# Substitutions in an antibody Fv against an AlpA family regulator

The target, an AlpA family phage regulatory protein from Burkholderiales: MNQQNTAPGADQKPQYARATATAQHLCIGKSTLWQWCGSGPGSRPGFPKPIKAGPKVSLFNITAIEAYLKAQAEQVAP

The starting Fv: VH: EVQLVQSGAEVKKPGESLKISCKGSGYSFDYYIIGWVRQMPGKGLEWMGYINPYTGATRYSEKFKVQVTISADKSISTAYLQWSSLKASDTAMYYCARLHIFEGDEDGTDVWGQGTLVTVSS VL: DIVMTQTPLSLSVTPGQPASISCRSSQSLLDSDGYTYLHWYLQKPGQSPQLLIYEASNRASGVPDRFSGSGSGTDFTLKISRVEAEDVGVYYCMQNVDEQWTFGQGTKVEIK

Predicted complex (target, then binder):
Amino acid sequence: MNQQNTAPGADQKPQYARATATAQHLCIGKSTLWQWCGSGPGSRPGFPKPIKAGPKVSLFNITAIEAYLKAQAEQVAP
Amino acid sequence: EVQLVQSGAEVKKPGESLKISCKGSGYSFDYYIIGWVRQMPGKGLEWMGYINPYTGATRYSEKFKVQVTISADKSISTAYLQWSSLKASDTAMYYCARLHIFEGDEDGTDVWGQGTLVTVSS
Amino acid sequence: DIVMTQTPLSLSVTPGQPASISCRSSQSLLDSDGYTYLHWYLQKPGQSPQLLIYEASNRASGVPDRFSGSGSGTDFTLKISRVEAEDVGVYYCMQNVDEQWTFGQGTKVEIK
């Protein structure tokens, strides 16, 4: 039987992480990450929103965020 | 198997430049950050900084921010640590590491390179 | 920077006896997300560091259950229930609650 916690080696990219781990993975400040997902100054239109995994737990989709950032870089001419 | 293989030991003189490498294999290199750690002879471990190989973004420890450059070439699954002008105080072992920092990977652990010994003496 | 202080700095243990290592941080390692960003590493003689315990109390993959971590806030403990010859080396606590990651100064464990 398949087990959900039995993943193939290290080939799989982490998909969800909490704010601190996400910010560290992206090499940005945690305040920047929250600004990007907000609606005020410094927000990024279409930024992948975190999901609520519990009352105080927000999980960010790292794969979606990196795809978003790559798409933004490709639209901005060098 | 997941591995980080570092370039070989270096013997240098003060003022010379140096670029050491950390090559990943057995996994999708640009999915994980790579950190660099210094260990001076007989001393403990110190974080130097880390890089996201997918975006190229870096973050440095304030102690090392102007002393080294961290970079990556994801097309060859390799991260680098670079000095423009070595000092005798740069004599140390240098490790690269792929870190376990995310939710939901209960089977993961850190992967560390074997270390690169850098000796700087006149 | 968050200062990580380990005690003792050196520990000689008779084989089969327990060992306990303390790590104290200058600031809380509990983040607003409810997780504690404290990890334990072992560096065996002549080897690269290896992760033992992550997030204060979780054993990394392949780590024997004689290793356990506990503590919260600013005070943390690594315990080895029965020290074996292969457990010799230097043990480090490490924090990444903020962007300036720091190690403790290390605790050398020897067999006497």
């Amino acid at each position: 039987m398949n087990q959900q916690n039995t993943a193939p080696g290290a080939d799989q990219k982490p998909q969800y992480a909490r704010a601190t781990a996400t910010a560290q993975h992206l090499c940005i400040g945690k305040s920047t990450l929250w600004q990007w997902c907000g609606s005020g100054p410094g927000s990024r239109p279409g930024f992948p929103k975190p999901i609520k995994a519990g009352p105080k737990v927000s999980l960010f989709n790292i794969t979606a965020i990196e795809a978003y950032l790559k798409a933004q870089a490709e639209q901005v001419a060098p | 198997e997941v591995q980080l293989v570092q370039s070989g030991a270096e013997v240098k003189k003060p003022g010379e430049s140096l670029k050491i490498s950390c090559k990943g294999s057995g996994y999708s290199f640009d999915y994980y950050i790579i950190g660099w750690v210094r260990q001076m002879p007989g001393k403990g471990l110190e974080w130097m900084g880390y890089i996201n190989p997918y975006t190229g973004a870096t973050r440095y420890s304030e102690k090392f921010k102007v002393q080294v450059t961290i970079s990556a070439d994801k097309s060859i699954s390799t991260a680098y640590l670079q000095w423009s002008s070595l000092k005798a105080s740069d004599t140390a072992m240098y490790y690269c590491a792929r870190l376990h920092i995310f939710e939901g990977d209960e089977d993961g652990t850190d992967v560390w390179g074997q270390g690169t010994l850098v000796t700087v003496s006149s | 920077d968050i200062v990580m202080t380990q005690t003792p700095l050196s520990l000689s243990v008779t084989p089969g006896q327990p060992a306990s290592i303390s790590c104290r941080s200058s600031q809380s390692l509990l983040d607003s997300d409810g997780y504690t960003y404290l990890h334990w590493y072992l560096q065996k003689p002549g080897q690269s560091p290896q992760l033992l315990i992550y997030e204060a109390s979780n054993r990394a993959s392949g780590v024997p259950d004689r290793f356990s971590g506990s503590g919260s806030g600013t005070d943390f403990t690594l315990k080895i229930s029965r020290v074996e010859a292969e457990d010799v080396g230097v043990y480090y606590c490490m924090q990444n609650v903020d962007e300036q990651w720091t190690f403790g100064q290390g605790t050398k464990v020897e067999i006497k």

Binder residues are labelled VH or VL and numbered sequentially along each chain, not by an antibody scheme. Residues without a chain label belong to the target. Nothing here is measured in a lab: structures and effects alike are computed.

The site centres on a target helix bearing Thr20, Gln24 and His25, with its flanking loops and a further helical patch around Glu66 and Lys70. In the starting design, VH covers His25, Cys27, that patch and the loop from Asp11 to Arg18. VL meets Thr20 and Gln24 and sets acidic side chains against Arg18 and Lys30.

Each variant is built on, and compared with, the best design so far, called the template.

## VH Y54E

Q: VH Tyr54, in CDR-H2, rests against target Glu66 and Lys70. What does Y54E do to predicted affinity?

A: It leaves it about the same, so the template stands. VH Glu54 still lies against Glu66 and forms a salt bridge with Lys70. The new ion pair may be offset by the loss of the ring and the closeness of two acids.

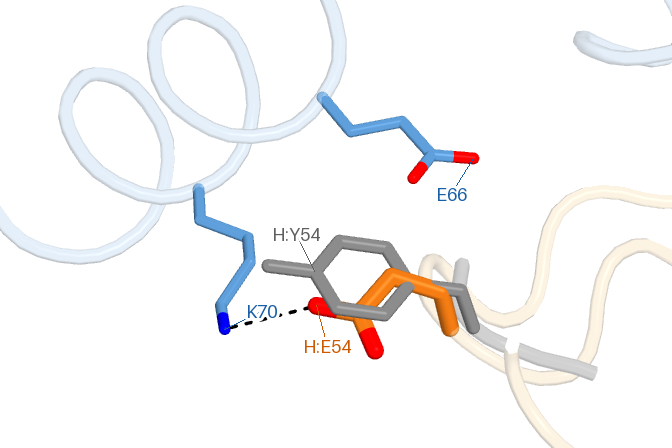
VH Y54E, with the old side chain in gray, the new one in orange, and target Glu66 and Lys70 in blue. Throughout, dashed lines are the polar contacts of just the one model drawn; the text counts only contacts that most of the models share.

## VH S28Y and VL D31N

Q: VH Ser28, in CDR-H1, grazes target Asp11. VL Asp31, in CDR-L1, hydrogen-bonds to Thr20 and forms a salt bridge with Lys30. Do VH S28Y and VL D31N together impair binding?

A: Yes, predicted binding is impaired, and neither is kept. The variant cannot be placed reliably on the target. An amide lacks the charge to pair with Lys30, which is a plausible cause, but the new tyrosine may also contribute.

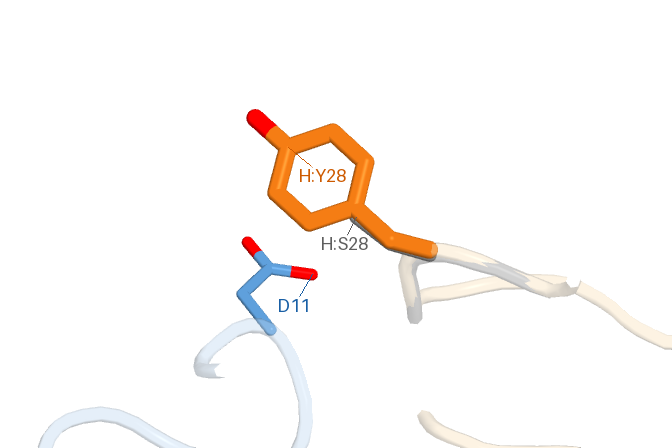
VH S28Y laid onto the template's pose, with target Asp11.

## VH Y31K

Q: VH Tyr31, in CDR-H1, lies along target Asp11, Gln12 and Lys13. If Y31K goes into the binder, is the complex more or less stable?

A: It is predicted to be more stable, and this variant becomes the template. VH Lys31 only brushes Gln12 and His25, so the contacts do not explain the gain. A flexible, positive side chain may suit the loop around Asp11 better than a bulky ring.

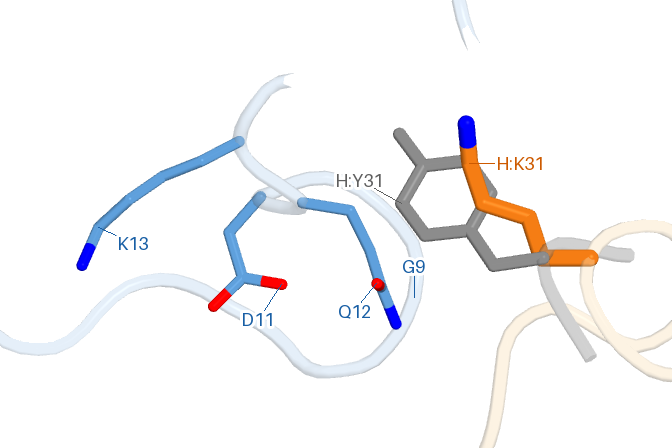
VH Y31K with target Gly9, Asp11, Gln12 and Lys13.

## VL D31H

Q: VL Asp31 links CDR-L1 to target Thr20 by a hydrogen bond and to Lys30 by a salt bridge. What does D31H do to affinity?

A: It sharply reduces predicted affinity, and the template keeps its aspartate. No dependable binding arrangement emerges. Histidine is larger and mostly neutral, so it probably cannot replace a compact carboxylate that serves a hydroxyl and a lysine at once.

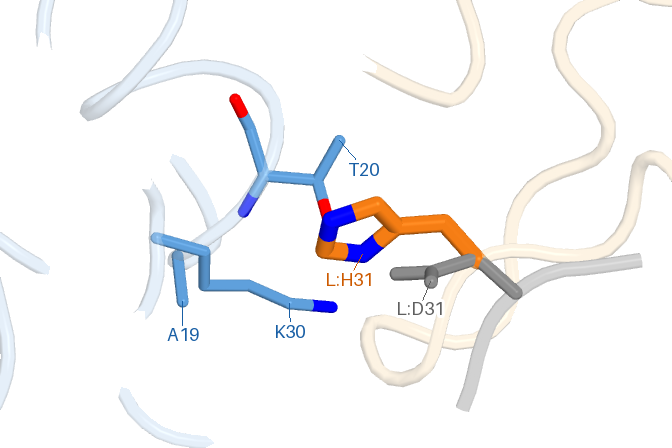
VL D31H laid onto the template's pose, with target Ala19, Thr20 and Lys30.

## VH S28L and VH L99P

Q: VH Ser28 now skims target Ala10, while VH Leu99, in CDR-H3, has no consistent target contact. Do S28L and L99P together impair binding?

A: No, they improve predicted binding, and both enter the template. VH Leu28 makes no lasting contact, and VH Pro99 just reaches Gln24.

The Fv shifts on the target, bringing VH Ile33 and VH Tyr50 against Gln24 and VH Ala57 against Cys27. VH Arg59 loses its packing with Ile28, VL Asp33 its packing with Arg18, and VL Asn96 its backbone hydrogen bond to Gln24. Proline restricts the backbone and might reseat CDR-H3, but neither substitution can be credited alone.

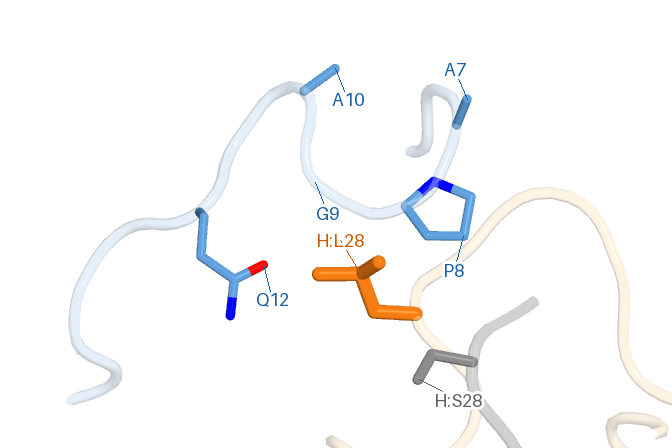
VH S28L with target Ala7, Pro8, Gly9, Ala10 and Gln12.

## VH N52Y

Q: VH Asn52, in CDR-H2, hydrogen-bonds to target Glu66 and to both the backbone and side chain of His25. With N52Y, is the complex more or less stable?

A: The modelled complex is far less stable, and the substitution is dropped. The Fv finds no clear position on the target. A small amide can both donate and accept hydrogen bonds at close range, whereas tyrosine probably breaks this network and crowds its partners.

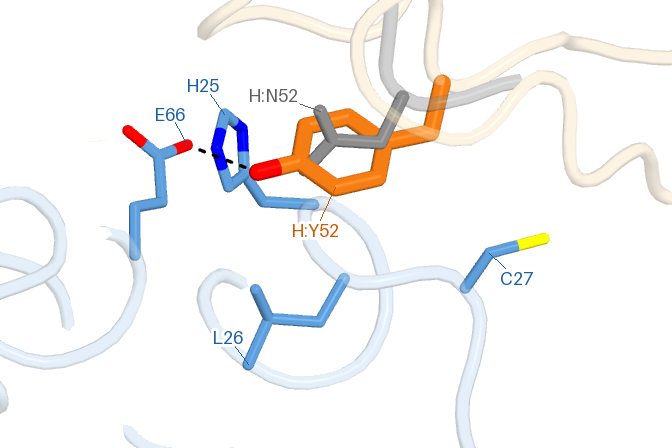
VH N52Y with target His25, Leu26, Cys27 and Glu66.

## VH I101L

Q: VH Ile101, in CDR-H3, sits against target His25. What does I101L do to affinity?

A: Predicted affinity hardly moves, and the template is unchanged. VH Leu101 keeps the His25 contact and adds Gln24. The two side chains match in size and are both hydrophobic, so the position of the branch seems to matter little.

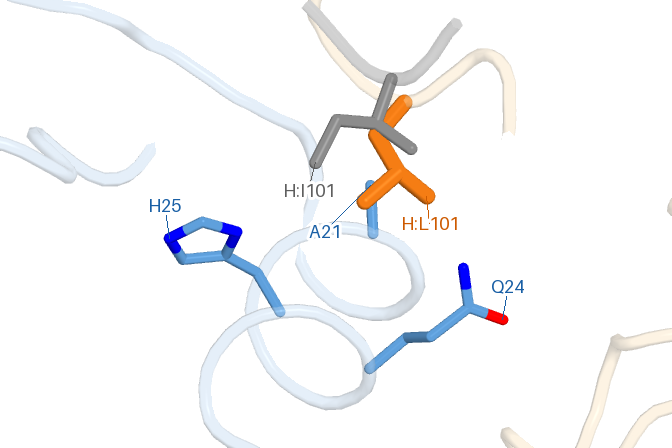
VH I101L with target Ala21, Gln24 and His25.

## VH I51M

Q: VH Ile51, in CDR-H2, makes only glancing contact with target Cys27. Does I51M impair binding?

A: No, predicted binding is left intact, and the template keeps isoleucine. Although the Fv shifts, VH Met51 touches Cys27 just as lightly. This side chain appears to contribute little directly to the interface.

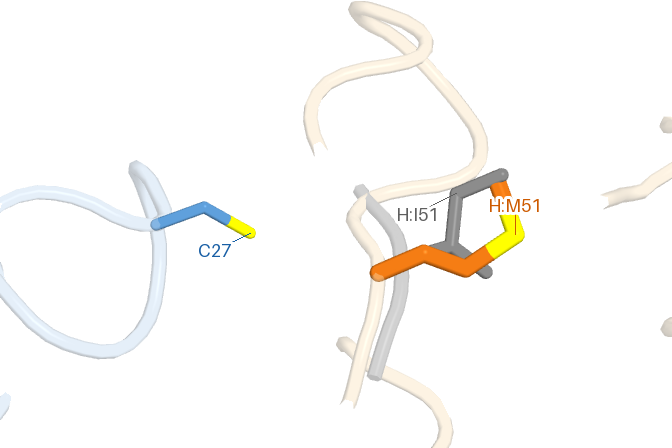
VH I51M with target Cys27.

## VH K31G and VL D31T

Q: In the current template, VH Lys31 hydrogen-bonds to the backbone of target Lys13 and leans on Gln15. VL Asp31 still holds Thr20 and Lys30. With VH K31G and VL D31T, is the complex more or less stable?

A: It is predicted to be far less stable, so both are left behind. The variant's placement is too uncertain to show contacts. Glycine removes the VH side chain, and threonine removes the charge facing Lys30. Either could hurt, though the result fits the other VL Asp31 replacements in suggesting a need for the acid.

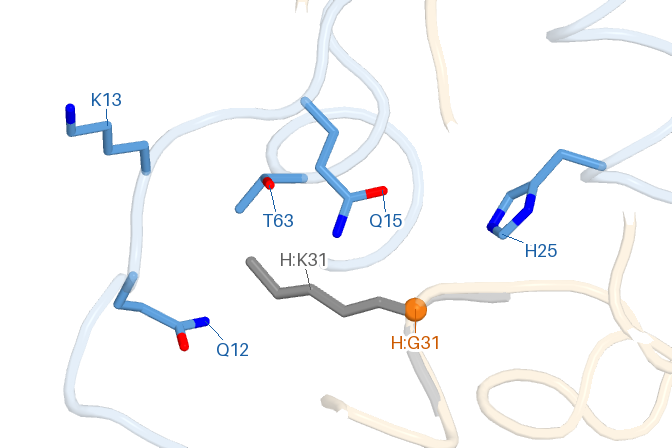
VH K31G laid onto the template's pose, with target Gln12, Lys13, Gln15, His25 and Thr63.

## VH Y54R

Q: The ring of VH Tyr54 lies across target Glu66 and Lys70. What does Y54R do to affinity?

A: It reduces predicted affinity, and tyrosine stays. VH Arg54 forms a salt bridge with Glu66, but the Lys70 contact goes, as does the bridge between VL Asp33 and Arg18. Tyrosine and glutamate each engage both Glu66 and Lys70, while arginine may be repelled by the lysine. A new salt bridge need not be a net gain.

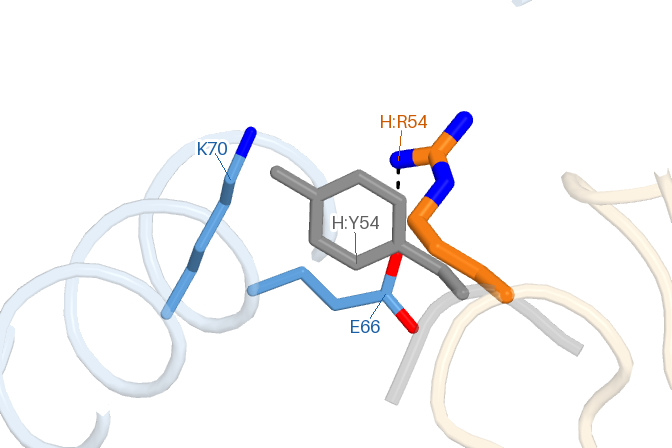
VH Y54R with target Glu66 and Lys70.

## VH T55L

Q: VH Thr55, in CDR-H2, scarcely reaches target Glu66. Does T55L impair binding?

A: No, it improves predicted binding and joins the template. VH Leu55 nestles against Glu66 and Leu69, and the backbone of VH Tyr54 gains a hydrogen bond to Lys70. The longer, nonpolar side chain probably helps by covering Leu69 and the hydrocarbon part of Glu66.

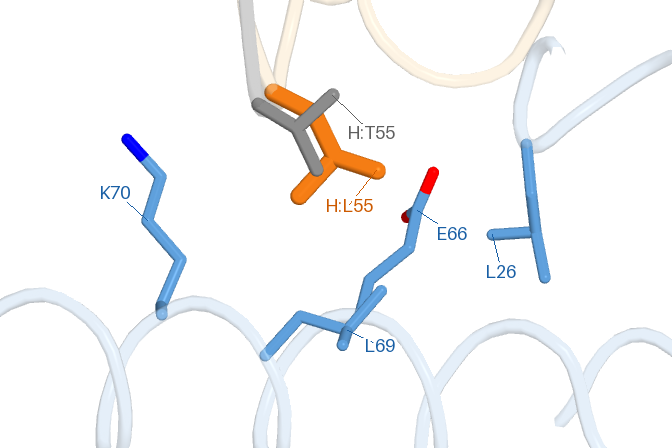
VH T55L with target Leu26, Glu66, Leu69 and Lys70.

## VL Y37D

Q: VL Tyr37, in CDR-L1, hydrogen-bonds to target Arg18 and presses against Thr20. If Y37D goes in, is the complex more or less stable?

A: The computed complex is far less stable, and the template stands. VL Asp37 loses Arg18 and only grazes Thr20. Elsewhere, VL Asp31 loses its bridge to Lys30, VH Ile33 its contact with Gln24, and VH Arg59 its bond to the Ile28 backbone. New contacts from VL Asp33 and VL Asn96 do not compensate. Aspartate's charge suits arginine, but it is probably too short to span the gap that tyrosine fills.

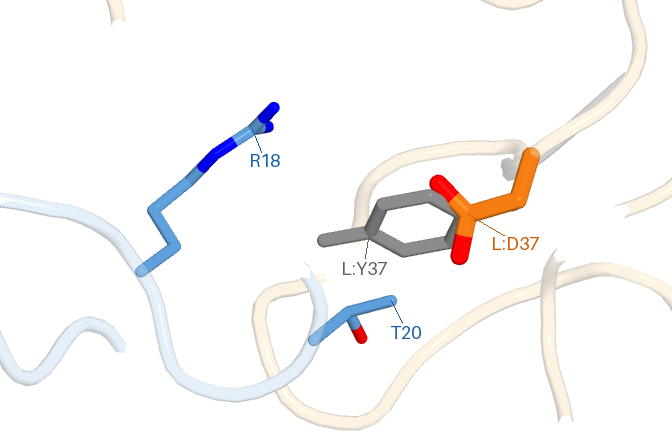
VL Y37D with target Arg18 and Thr20.

## VH F102H

Q: VH Phe102, in CDR-H3, fits among target Gln15, His25 and Ile62. What does F102H do to affinity?

A: It lowers predicted affinity and is not kept. VH His102 has no persistent target contact, although VL Asp33 gains packing against Arg18. A smaller, more polar ring is likely a poorer partner for a surface that includes Ile62.

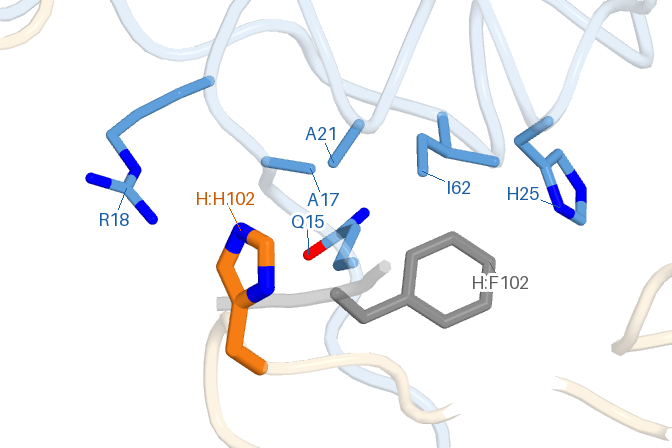
VH F102H with target Gln15, Ala17, Arg18, Ala21, His25 and Ile62.

## VH T58F

Q: VH Thr58, in CDR-H2, lightly touches target Cys27. Does T58F impair binding?

A: No, predicted binding is about the same, and the template keeps threonine. VH Phe58 also just skims Cys27, while VH Arg59 loses its contact there. The ring apparently finds no target surface to cover, so its bulk earns nothing.

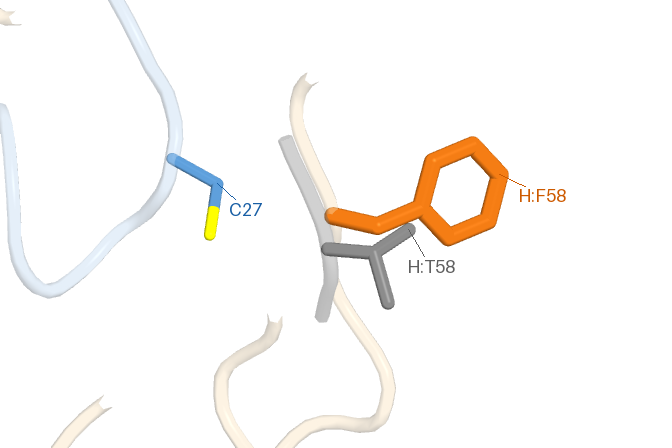
VH T58F with target Cys27.

## VH R59I and VL D33Y

Q: VH Arg59, in CDR-H2, lies against target Cys27 and hydrogen-bonds to the Ile28 backbone. VL Asp33, in CDR-L1, forms a salt bridge with Arg18. With VH R59I and VL D33Y, is the complex more or less stable?

A: It is predicted to be far less stable, and neither is kept. VH Ile59 contacts Cys27 and Ile28 without the hydrogen bond, and VL Tyr33 trades Arg18 for Ala19, Trp34 and Lys56.

CDR-L3 gains contacts with Gln24, but VH Ile33 leaves Gln24, VL Glu99 leaves Ala23, and VL Asp31 loses its bridge to Lys30. The added packing seems unable to repay the lost polar bonds, though the two substitutions' effects cannot be separated.

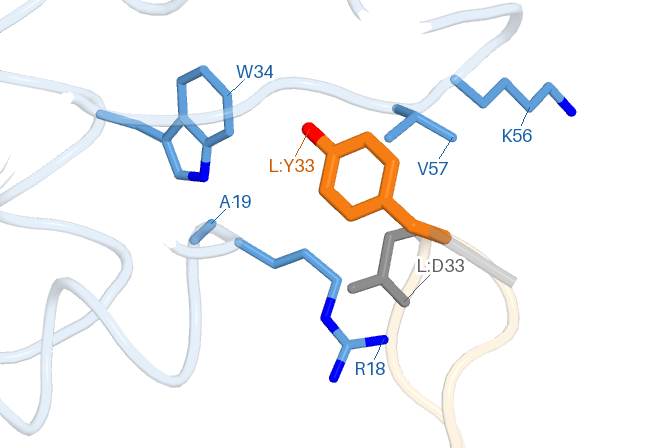
VL D33Y with target Arg18, Ala19, Trp34, Lys56 and Val57.

## VH S28L, Y31K, T55L and L99P together

The best design overall carries these substitutions with VL unchanged. It is predicted to bind far better than the start, with a confidently modelled interface.

Its sequence: VH: EVQLVQSGAEVKKPGESLKISCKGSGYLFDKYIIGWVRQMPGKGLEWMGYINPYLGATRYSEKFKVQVTISADKSISTAYLQWSSLKASDTAMYYCARPHIFEGDEDGTDVWGQGTLVTVSS VL: DIVMTQTPLSLSVTPGQPASISCRSSQSLLDSDGYTYLHWYLQKPGQSPQLLIYEASNRASGVPDRFSGSGSGTDFTLKISRVEAEDVGVYYCMQNVDEQWTFGQGTKVEIK

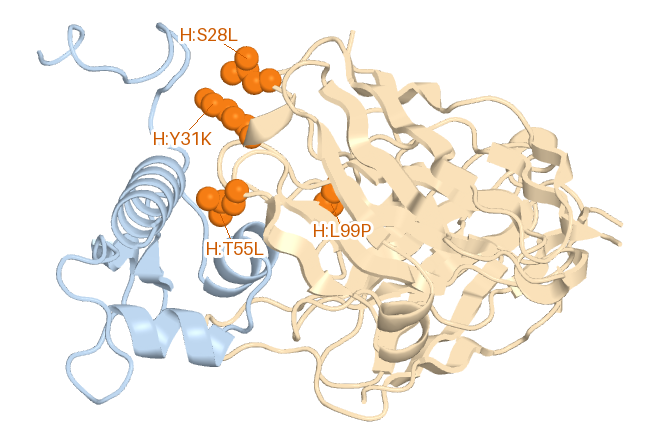
The whole final complex, with the target in pale blue, the binder in pale orange and the side chains that differ from the start as orange spheres.

## What this target wants from a binder

On VL, the predictions favor acids facing the target's basic residues: VL Asp31 at Thr20 and Lys30 and, less certainly, VL Asp33 at Arg18. VL Tyr37 supplies the reach to meet both Arg18 and Thr20. VL Glu55 and VL Glu99 also pair with Arg18 and Lys30, respectively, though no variant tests them.

On VH, they favor a small amide at position 52 for His25 and Glu66, a nonpolar ring at 102 near Ile62, and leucine at 55 against Leu69. Lysine outranks tyrosine at VH 31, and VH Leu28 and VH Pro99 are favored as a pair. VH positions 51, 58 and 101 tolerate the substitutions tried, and VH 54 accepts tyrosine or glutamate.

The predictions argue against removing the acid facing Lys30, shortening VL Tyr37 to aspartate, or placing a bulky ring at VH 52, arginine at VH 54 or histidine at VH 102. They favor extra hydrophobic contact where it leaves the existing salt bridges and hydrogen bonds in place.